Interviewer: The target is a putative bacterial pterin-4-alpha-carbinolamine dehydratase.

Its sequence: MADKMDARQIKEALASLPGWRLNEAYTGIKGDKSPHDAIERAFDFPDFSAAWGFMNRCALEAEKGDHHPDWSNCYNQVVVRLTTHHCGGVSELDFALARRMNAFCNQR

The starting minibinder: SEEDEEELERLKYRLEFILQMIKIFIKQLIDMLSNPEKYPDPEKDIEAFKEQGEIMGKNMKIMFEKLFEKVKKFLKKIKKKKKQ

A model of the two together, with the target as the first chain:
Amino acid sequence: MADKMDARQIKEALASLPGWRLNEAYTGIKGDKSPHDAIERAFDFPDFSAAWGFMNRCALEAEKGDHHPDWSNCYNQVVVRLTTHHCGGVSELDFALARRMNAFCNQR
Amino acid sequence: SEEDEEELERLKYRLEFILQMIKIFIKQLIDMLSNPEKYPDPEKDIEAFKEQGEIMGKNMKIMFEKLFEKVKKFLKKIKKKKKQ
Repeated sequence: MADKMDARQIKEALASLPGWRLNEAYTGIKGDKSPHDAIERAFDFPDFSAAWGFMNRCALEAEKGDHHPDWSNCYNQVVVRLTTHHCGGVSELDFALARRMNAFCNQR
Repeated sequence: SEEDEEELERLKYRLEFILQMIKIFIKQLIDMLSNPEKYPDPEKDIEAFKEQGEIMGKNMKIMFEKLFEKVKKFLKKIKKKKKQ
């Protein structure tokens, strides 16, 4: 079970995670009554094929770790939000997946 | 119980994630049909799209197999509790 990180811990972890930022007002797809912390990044690709390949690699990684993103896609863009619902905020599970996503987006 | 309700919510979330992936793929095909000027080489563009469908198919098989194993475990647990 992953522990909720506070703002200082999140800021320190974000320092080594290019492109991601803290969203302190995330309500989720379900419209959670109380907003909570999430980390988020927008990824831009040359076309849908590249975006889709990225999403599918990320989906497999999410399935292996049993931790799935909240994301959206518009053609070549993927917007990702990561949070750990059972702790009510951001945990190391979110950063682990975010690091994998950064690695995947740099692959050709 | 509260743990059972949390587990159920995680199963629902997993289903919604799978559905979202399918909706994204369908939305892209609809975009190709609705905006042909954005896709100037039909043979190349359709072949690339078929390849992306193949990738999705492999991932969906994995996702559904794991989902159904989790659903089975959950239902067995609930039925066991009702017998007590």

All the structures and binding outcomes here are computational predictions, and none has been measured.

The first mutation is R14Q. Arg14, in the binder's first helix, forms salt bridges with the target's Glu63 and Asp66. What happens with glutamine?

Designer: The variant is predicted to bind more weakly, so the starting design remains the template, the best design so far. Gln14 hydrogen-bonds to Asp66 and rests against the target's His68, but has no charge to pair with these acidic residues, which probably explains the loss.

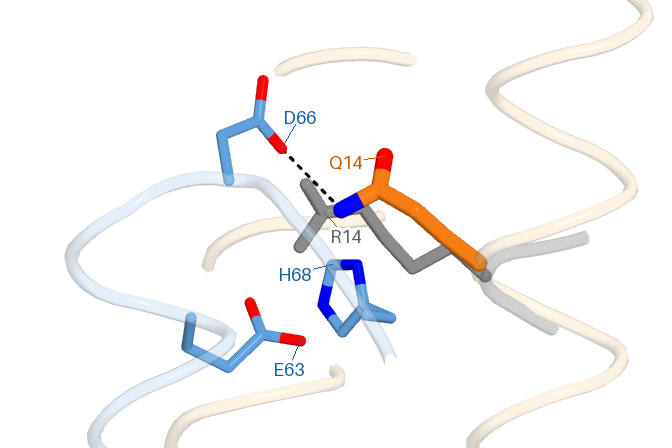
R14Q beside the target's Glu63, Asp66 and His68, with the old side chain in gray, the new one in orange and target residues in blue. In every panel, a dashed line is a polar contact in that particular model; the text counts only contacts that most of the models share.

Interviewer: What about R14D, replacing that same salt-bridging arginine with aspartate?

Designer: That is expected to hurt badly. No reliable bound arrangement emerges, so there are no new contacts to describe. A negative charge facing the target's Glu63 and Asp66 would plausibly be repelled.

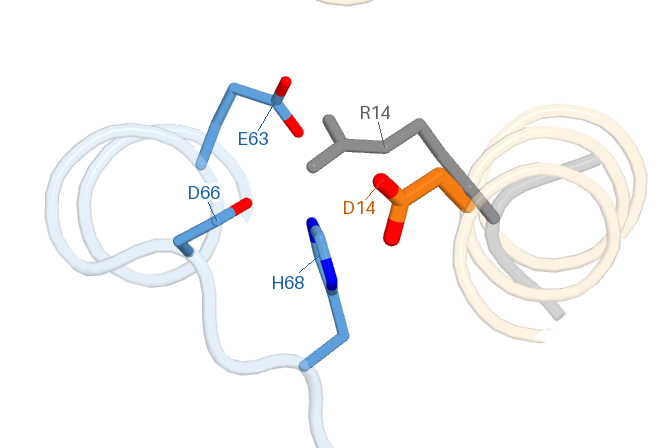
R14D with the target's Glu63, Asp66 and His68.

Interviewer: In the second helix, the binder's Lys70 only grazes the target's Asp66. How does K70S fare?

Designer: It is predicted to be harmless, with no gain either, and the template stays. Ser70 has no lasting contact with the target. The binder's Arg14 also loses its salt bridge to Asp66, which suggests that this particular pairing is dispensable.

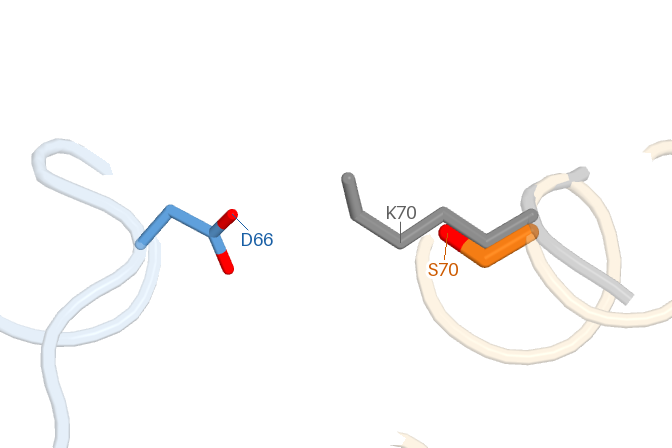
K70S near the target's Asp66.

Interviewer: Phe49, also in the binder's second helix, just brushes the target's Phe48. What does F49A do?

Designer: This mutation is expected to help, and the variant becomes the template. Ala49 makes no steady contact here. The binder's Tyr13 even loses a hydrogen bond to the target's His68 backbone, and its Gln52 leaves the target's Ser49. The contacts don't explain the gain, though removing a bulky ring may let the helices settle differently.

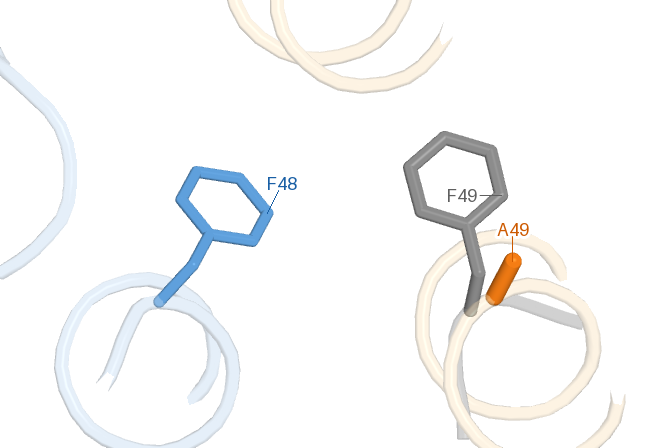
F49A near the target's Phe48.

Interviewer: The binder's Phe17, in the first helix, sits against the target's Ala59, His68, Pro69 and Trp71. What if F17Y adds a hydroxyl?

Designer: The variant is predicted to bind much more weakly and is set aside. Tyr17 keeps His68 and Pro69 but loses Ala59 and Trp71. Nearby, the binder's Met21 comes away from the target's Met55 and Asn56, and new contacts elsewhere don't compensate. The likely reason is a snug, largely nonpolar pocket with neither room nor a partner for the hydroxyl.

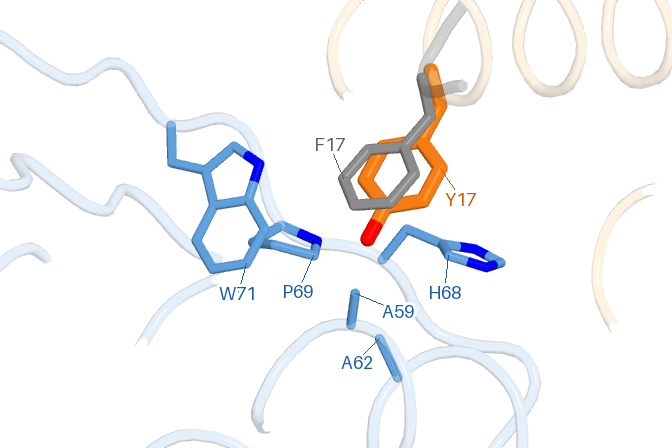
F17Y among the target's Ala59, Ala62, His68, Pro69 and Trp71.

Interviewer: Next is I55P. Ile55 lies within the binder's second helix, against the target's Asn56.

Designer: Proline there is predicted to be very harmful. Pro55 has no steady target contact, and the binder's Gln52 loses its backbone hydrogen bond to the target's Trp52. Proline cannot donate the backbone hydrogen bond a helix needs, so distortion of the helix may matter more than the lost packing.

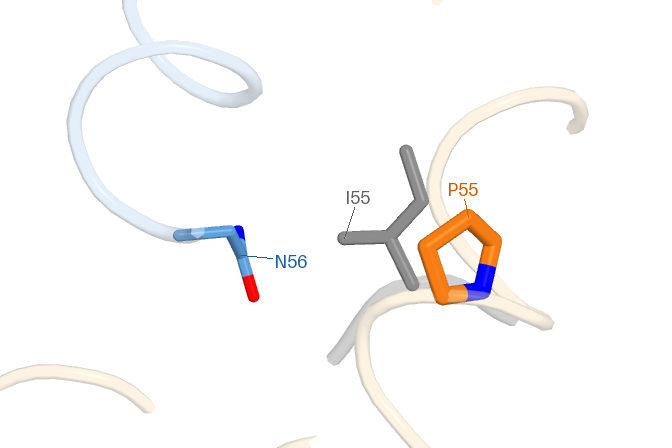
I55P beside the target's Asn56.

Interviewer: Back at the binder's Arg14, with its salt bridges to the target's Glu63 and Asp66, what comes of R14E?

Designer: Much weaker binding is predicted, and arginine stays. Glu14 touches the target's His68 but puts its negative charge close to Glu63 and Asp66. The substitutions here fit an electrostatic reading: positive does best, neutral costs something, and negative costs far more at either side-chain length.

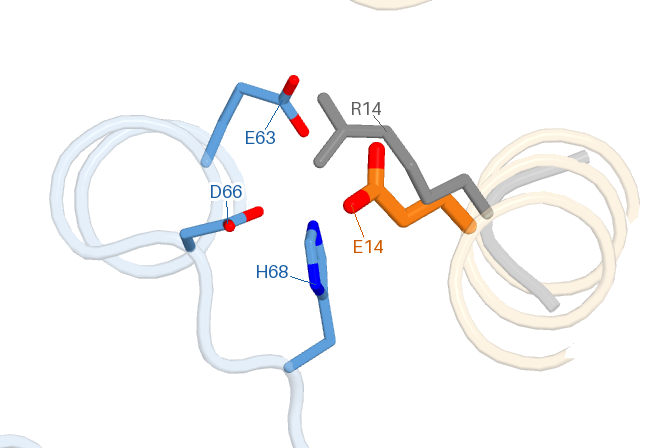
R14E with the target's Glu63, Asp66 and His68.

Interviewer: Gln28, in the binder's first helix, leans on the target's Phe48. What is the prediction for Q28R?

Designer: It is expected to hurt severely. The variant has no dependable modelled placement on the target, so contacts can't supply a reason. Arginine may be too long, or its charge unwelcome, beside that aromatic ring.

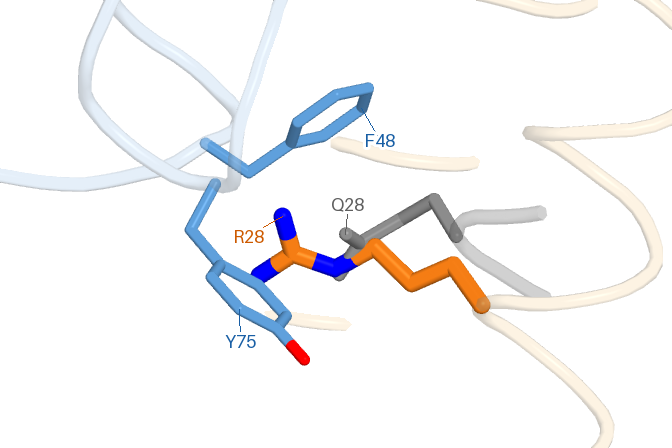
Q28R laid onto the earlier design's pose, with the target's Phe48 and Tyr75.

Interviewer: K70E reverses the charge of the binder's Lys70, which has only a glancing contact with the target's Asp66. Does that matter?

Designer: It is predicted to make little difference, and the template is unchanged. Glu70 makes no persistent contact. The binder's Arg14 again loses its bridge to Asp66, while its Met63 picks up the target's Glu63. Position 70 is probably too peripheral for its charge to count.

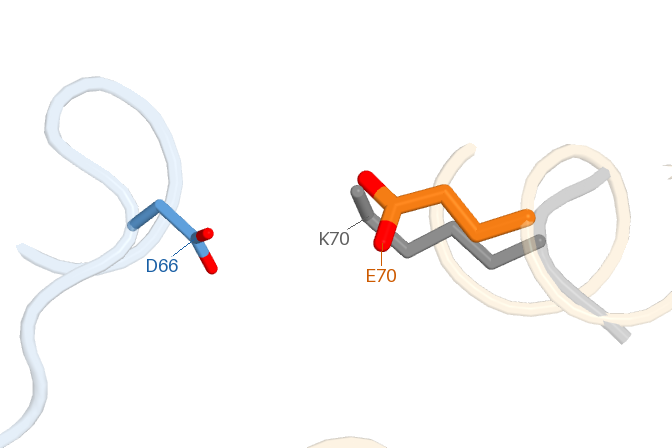
K70E near the target's Asp66.

Interviewer: Now E16Q and F17Y come together. The binder's Glu16 has a salt bridge with the target's Lys30, and its Phe17 occupies the pocket of Ala59, His68, Pro69 and Trp71.

Designer: The pair is predicted to be very harmful and isn't kept. Gln16 hardly reaches Lys30, Tyr17 again holds only His68 and Pro69, and the binder's Met21 loses the target's Trp52, Met55 and Asn56. F17Y alone carries a large predicted penalty, so it could account for this. The share of E16Q is unknown.

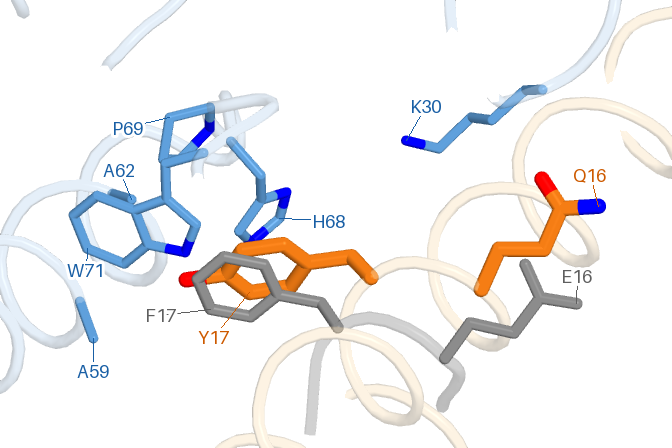
E16Q and F17Y with the target's Lys30, Ala59, Ala62, His68, Pro69 and Trp71.

Interviewer: The binder's Ala48, in the second helix, skims the target's Ser49. How about A48G?

Designer: This variant is predicted to bind more tightly and becomes the template, carrying F49A with it. Gly48 still only skims Ser49, but the first helix repacks. The binder's Met21 trades the target's Met55 and Asn56 for Ala59, its Ile24 trades Phe48 for Trp71, and its Phe25 gains Phe48. Glycine usually destabilizes a helix, so any benefit may come from this altered seating.

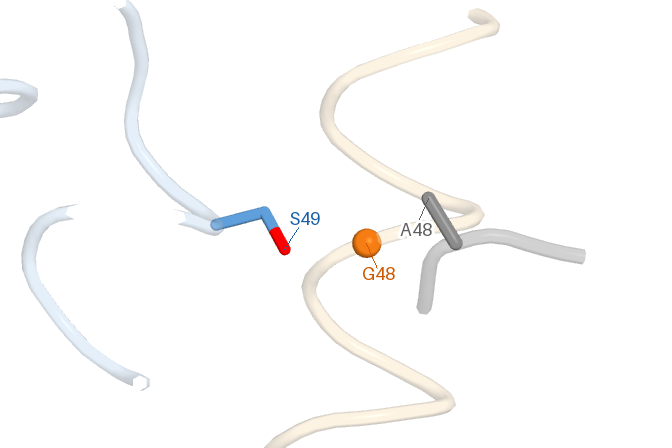
A48G beside the target's Ser49.

Interviewer: What about E16G with N59V? In this template, the binder's Glu16 has no steady target contact, and its Asn59, in the second helix, lightly touches the target's Asn56 and Leu60.

Designer: Together they are predicted to be helpful, and both enter the template. Gly16 makes no steady contact either, while Val59 packs against Leu60. A nonpolar side chain meeting a leucine is a plausible source of the gain, but the effects of the two mutations can't be separated.

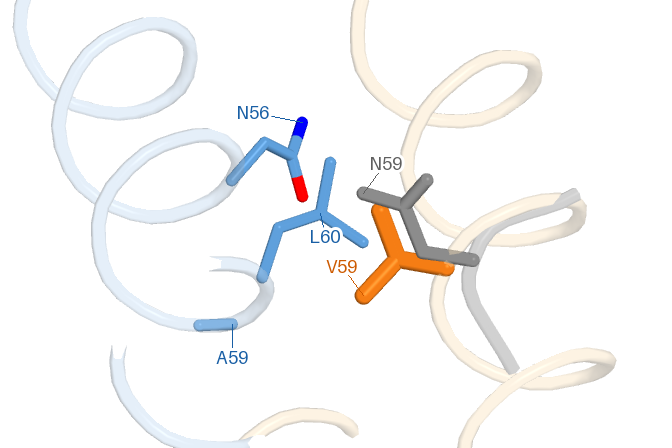
N59V with the target's Asn56, Ala59 and Leu60.

Interviewer: Ile24, in the binder's first helix, contacts the target's Trp52, Trp71 and Asn73. What does I24Y bring?

Designer: Predicted binding is about the same, so isoleucine stays. Tyr24 leaves the tryptophans and lies against the target's Ser72 and Asn73, while the binder's Gln20 gains packing on Trp71. The ring seems to find room along the target's strand, with new contacts roughly offsetting those lost.

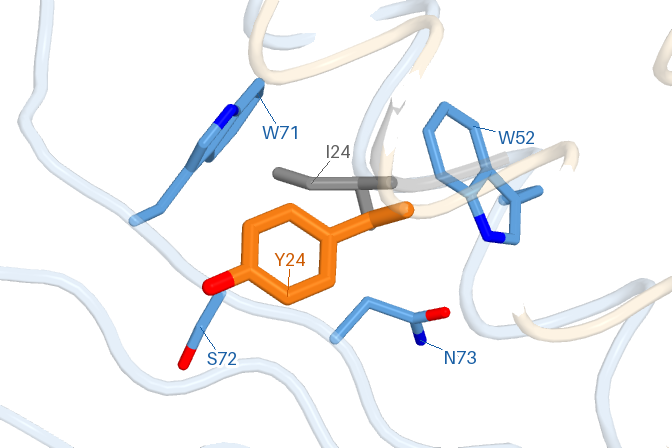
I24Y with the target's Trp52, Trp71, Ser72 and Asn73.

Interviewer: The binder's Gln28 now touches the target's Phe48, Asn73 and Cys74, and hydrogen-bonds to the backbone of Tyr75. What happens with Q28F?

Designer: It is expected to hurt a great deal. Phe28 retains only Phe48, and the binder's Met32 loses its own contact with that residue. Phenylalanine cannot replace the hydrogen bond, and its bulk may displace its neighbors. Taken with the arginine result, this suggests a site that wants a modest, neutral polar group.

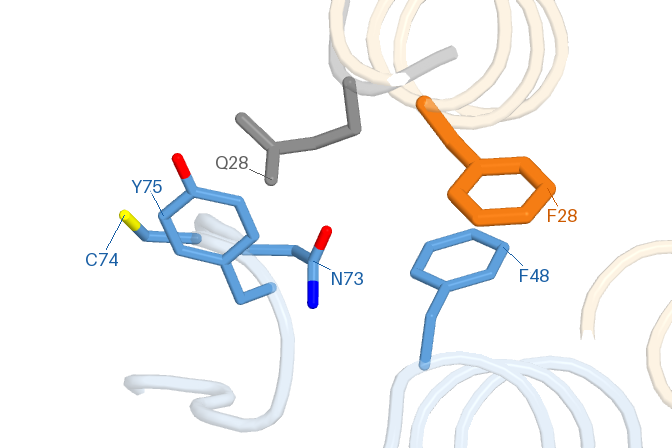
Q28F with the target's Phe48, Asn73, Cys74 and Tyr75.

Interviewer: Next, R10K is paired with V59N. The binder's Arg10, in the first helix, has no regular target contact, and its Val59 rests on the target's Leu60.

Designer: The prediction is much weaker binding, and neither is carried forward. Lys10 also makes no steady contact. Asn59 hydrogen-bonds to the target's Asn56 backbone but gives up Leu60, and a new salt bridge from the binder's Lys66 to the target's Glu63 doesn't rescue the variant. This fits a preference for nonpolar packing at 59, although a contribution from R10K can't be excluded.

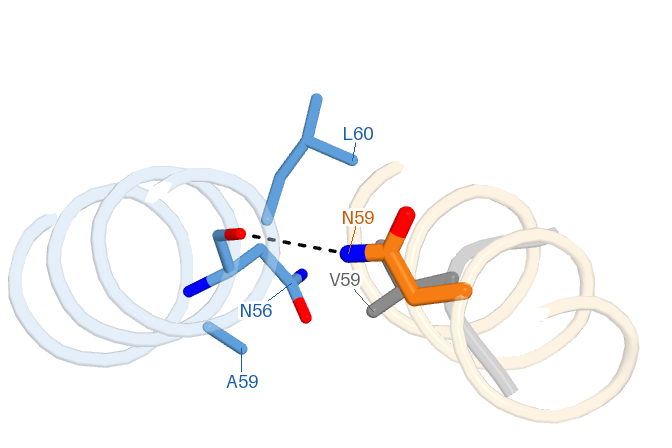
V59N with the target's Asn56, Ala59 and Leu60.

Interviewer: And E6R with Q28N? The binder's Glu6, early in the first helix, has no steady contact, while its Gln28 meets the target's Phe48, Asn73, Cys74 and Tyr75 backbone.

Designer: The combination is predicted to be harmless but no improvement, so the template holds. Arg6 makes no steady contact. Asn28 keeps Phe48 and the hydrogen bond to the Tyr75 backbone, and also hydrogen-bonds to Asn73. The shorter amide appears able to do glutamine's job, though it isn't seen without E6R.

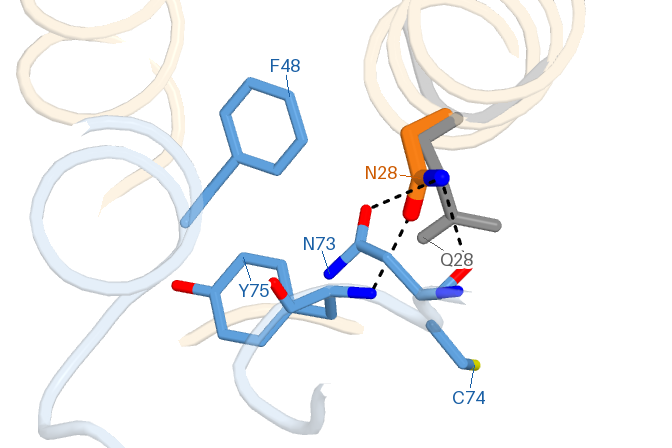
Q28N with the target's Phe48, Asn73, Cys74 and Tyr75.

Interviewer: Consider F25L with Q52E. The binder's Phe25 lies against the target's Phe48 and Trp52. Its Gln52, in the second helix, touches the target's Ser49 and Trp52, and hydrogen-bonds to Asn56 and the Gly53 backbone.

Designer: These are expected to hurt, and the variant is dropped. Leu25 keeps the same aromatic partners. Glu52 packs against Trp52 and Gly53 and forms a salt bridge with the target's Arg57, but the hydrogen bonds disappear. Glutamate lacks the donor group of glutamine's amide, and leucine offers less surface than phenylalanine, so either mutation could be responsible.

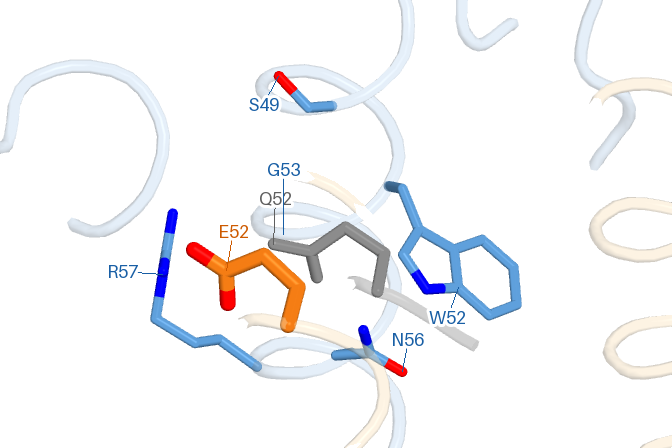
Q52E with the target's Ser49, Trp52, Gly53, Asn56 and Arg57.

Interviewer: Tyr13, in the binder's first helix, hydrogen-bonds to the target's His68 backbone and touches His85. What follows from Y13A?

Designer: Essentially no change in binding is predicted, and the template keeps tyrosine. Ala13 has no lasting target contact, and the binder's Phe17 loses the target's Ala59. The tyrosine's contacts apparently add little, perhaps because a hydrogen bond at the rim competes with water.

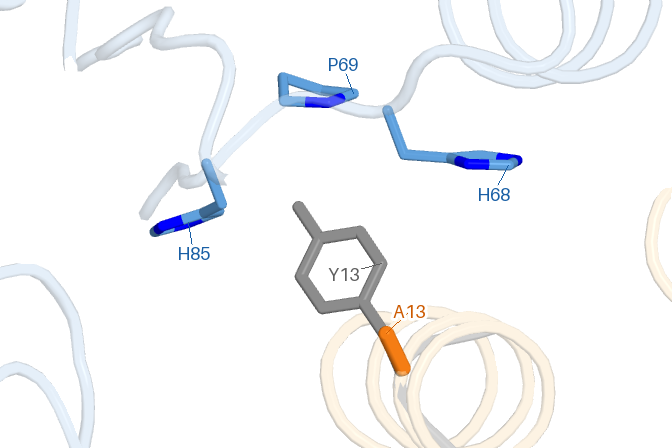
Y13A with the target's His68, Pro69 and His85.

Interviewer: Which design comes out best overall?

Designer: The template carrying E16G, A48G, F49A and N59V. It is predicted to bind much more tightly than the starting design, and its interface is modelled with confidence.

Its sequence: SEEDEEELERLKYRLGFILQMIKIFIKQLIDMLSNPEKYPDPEKDIEGAKEQGEIMGKVMKIMFEKLFEKVKKFLKKIKKKKKQ

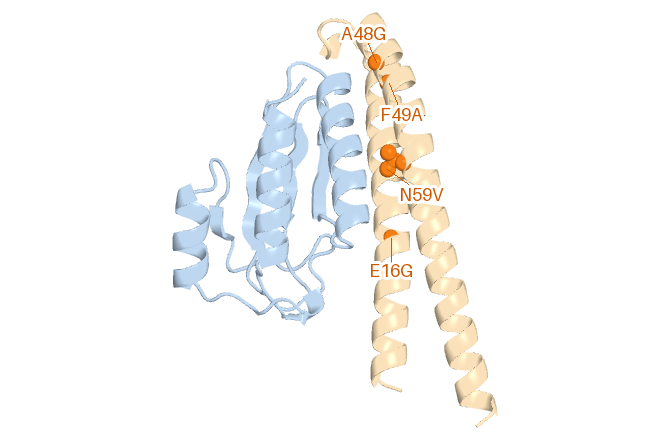
The whole final complex, with the target in pale blue, the binder in pale orange and side chains that differ from the start as orange spheres.

Interviewer: What does this target want from a binder?

Designer: The predictions favor a first helix with a positive charge at 14, facing the target's Glu63 and Asp66, and phenylalanine at 17, in the pocket of Ala59, His68, Pro69 and Trp71. The binder's Met21, Ile24 and Phe25 continue the nonpolar face across the target's Trp52, Trp71 and Phe48, with tyrosine tolerated at 24. Position 28 suits a neutral amide that can reach the target's Tyr75 backbone.

On the second helix, they favor small residues at 48 and 49. Valine at 59, against the target's Leu60, and a hydrogen-bonding glutamine at 52 also look preferable, though that evidence comes from paired mutations. Binder positions 13 and 70 appear forgiving.

The changes predicted to be most worth avoiding are an acid at 14, tyrosine at 17, arginine or phenylalanine at 28, and proline within the helix at 55.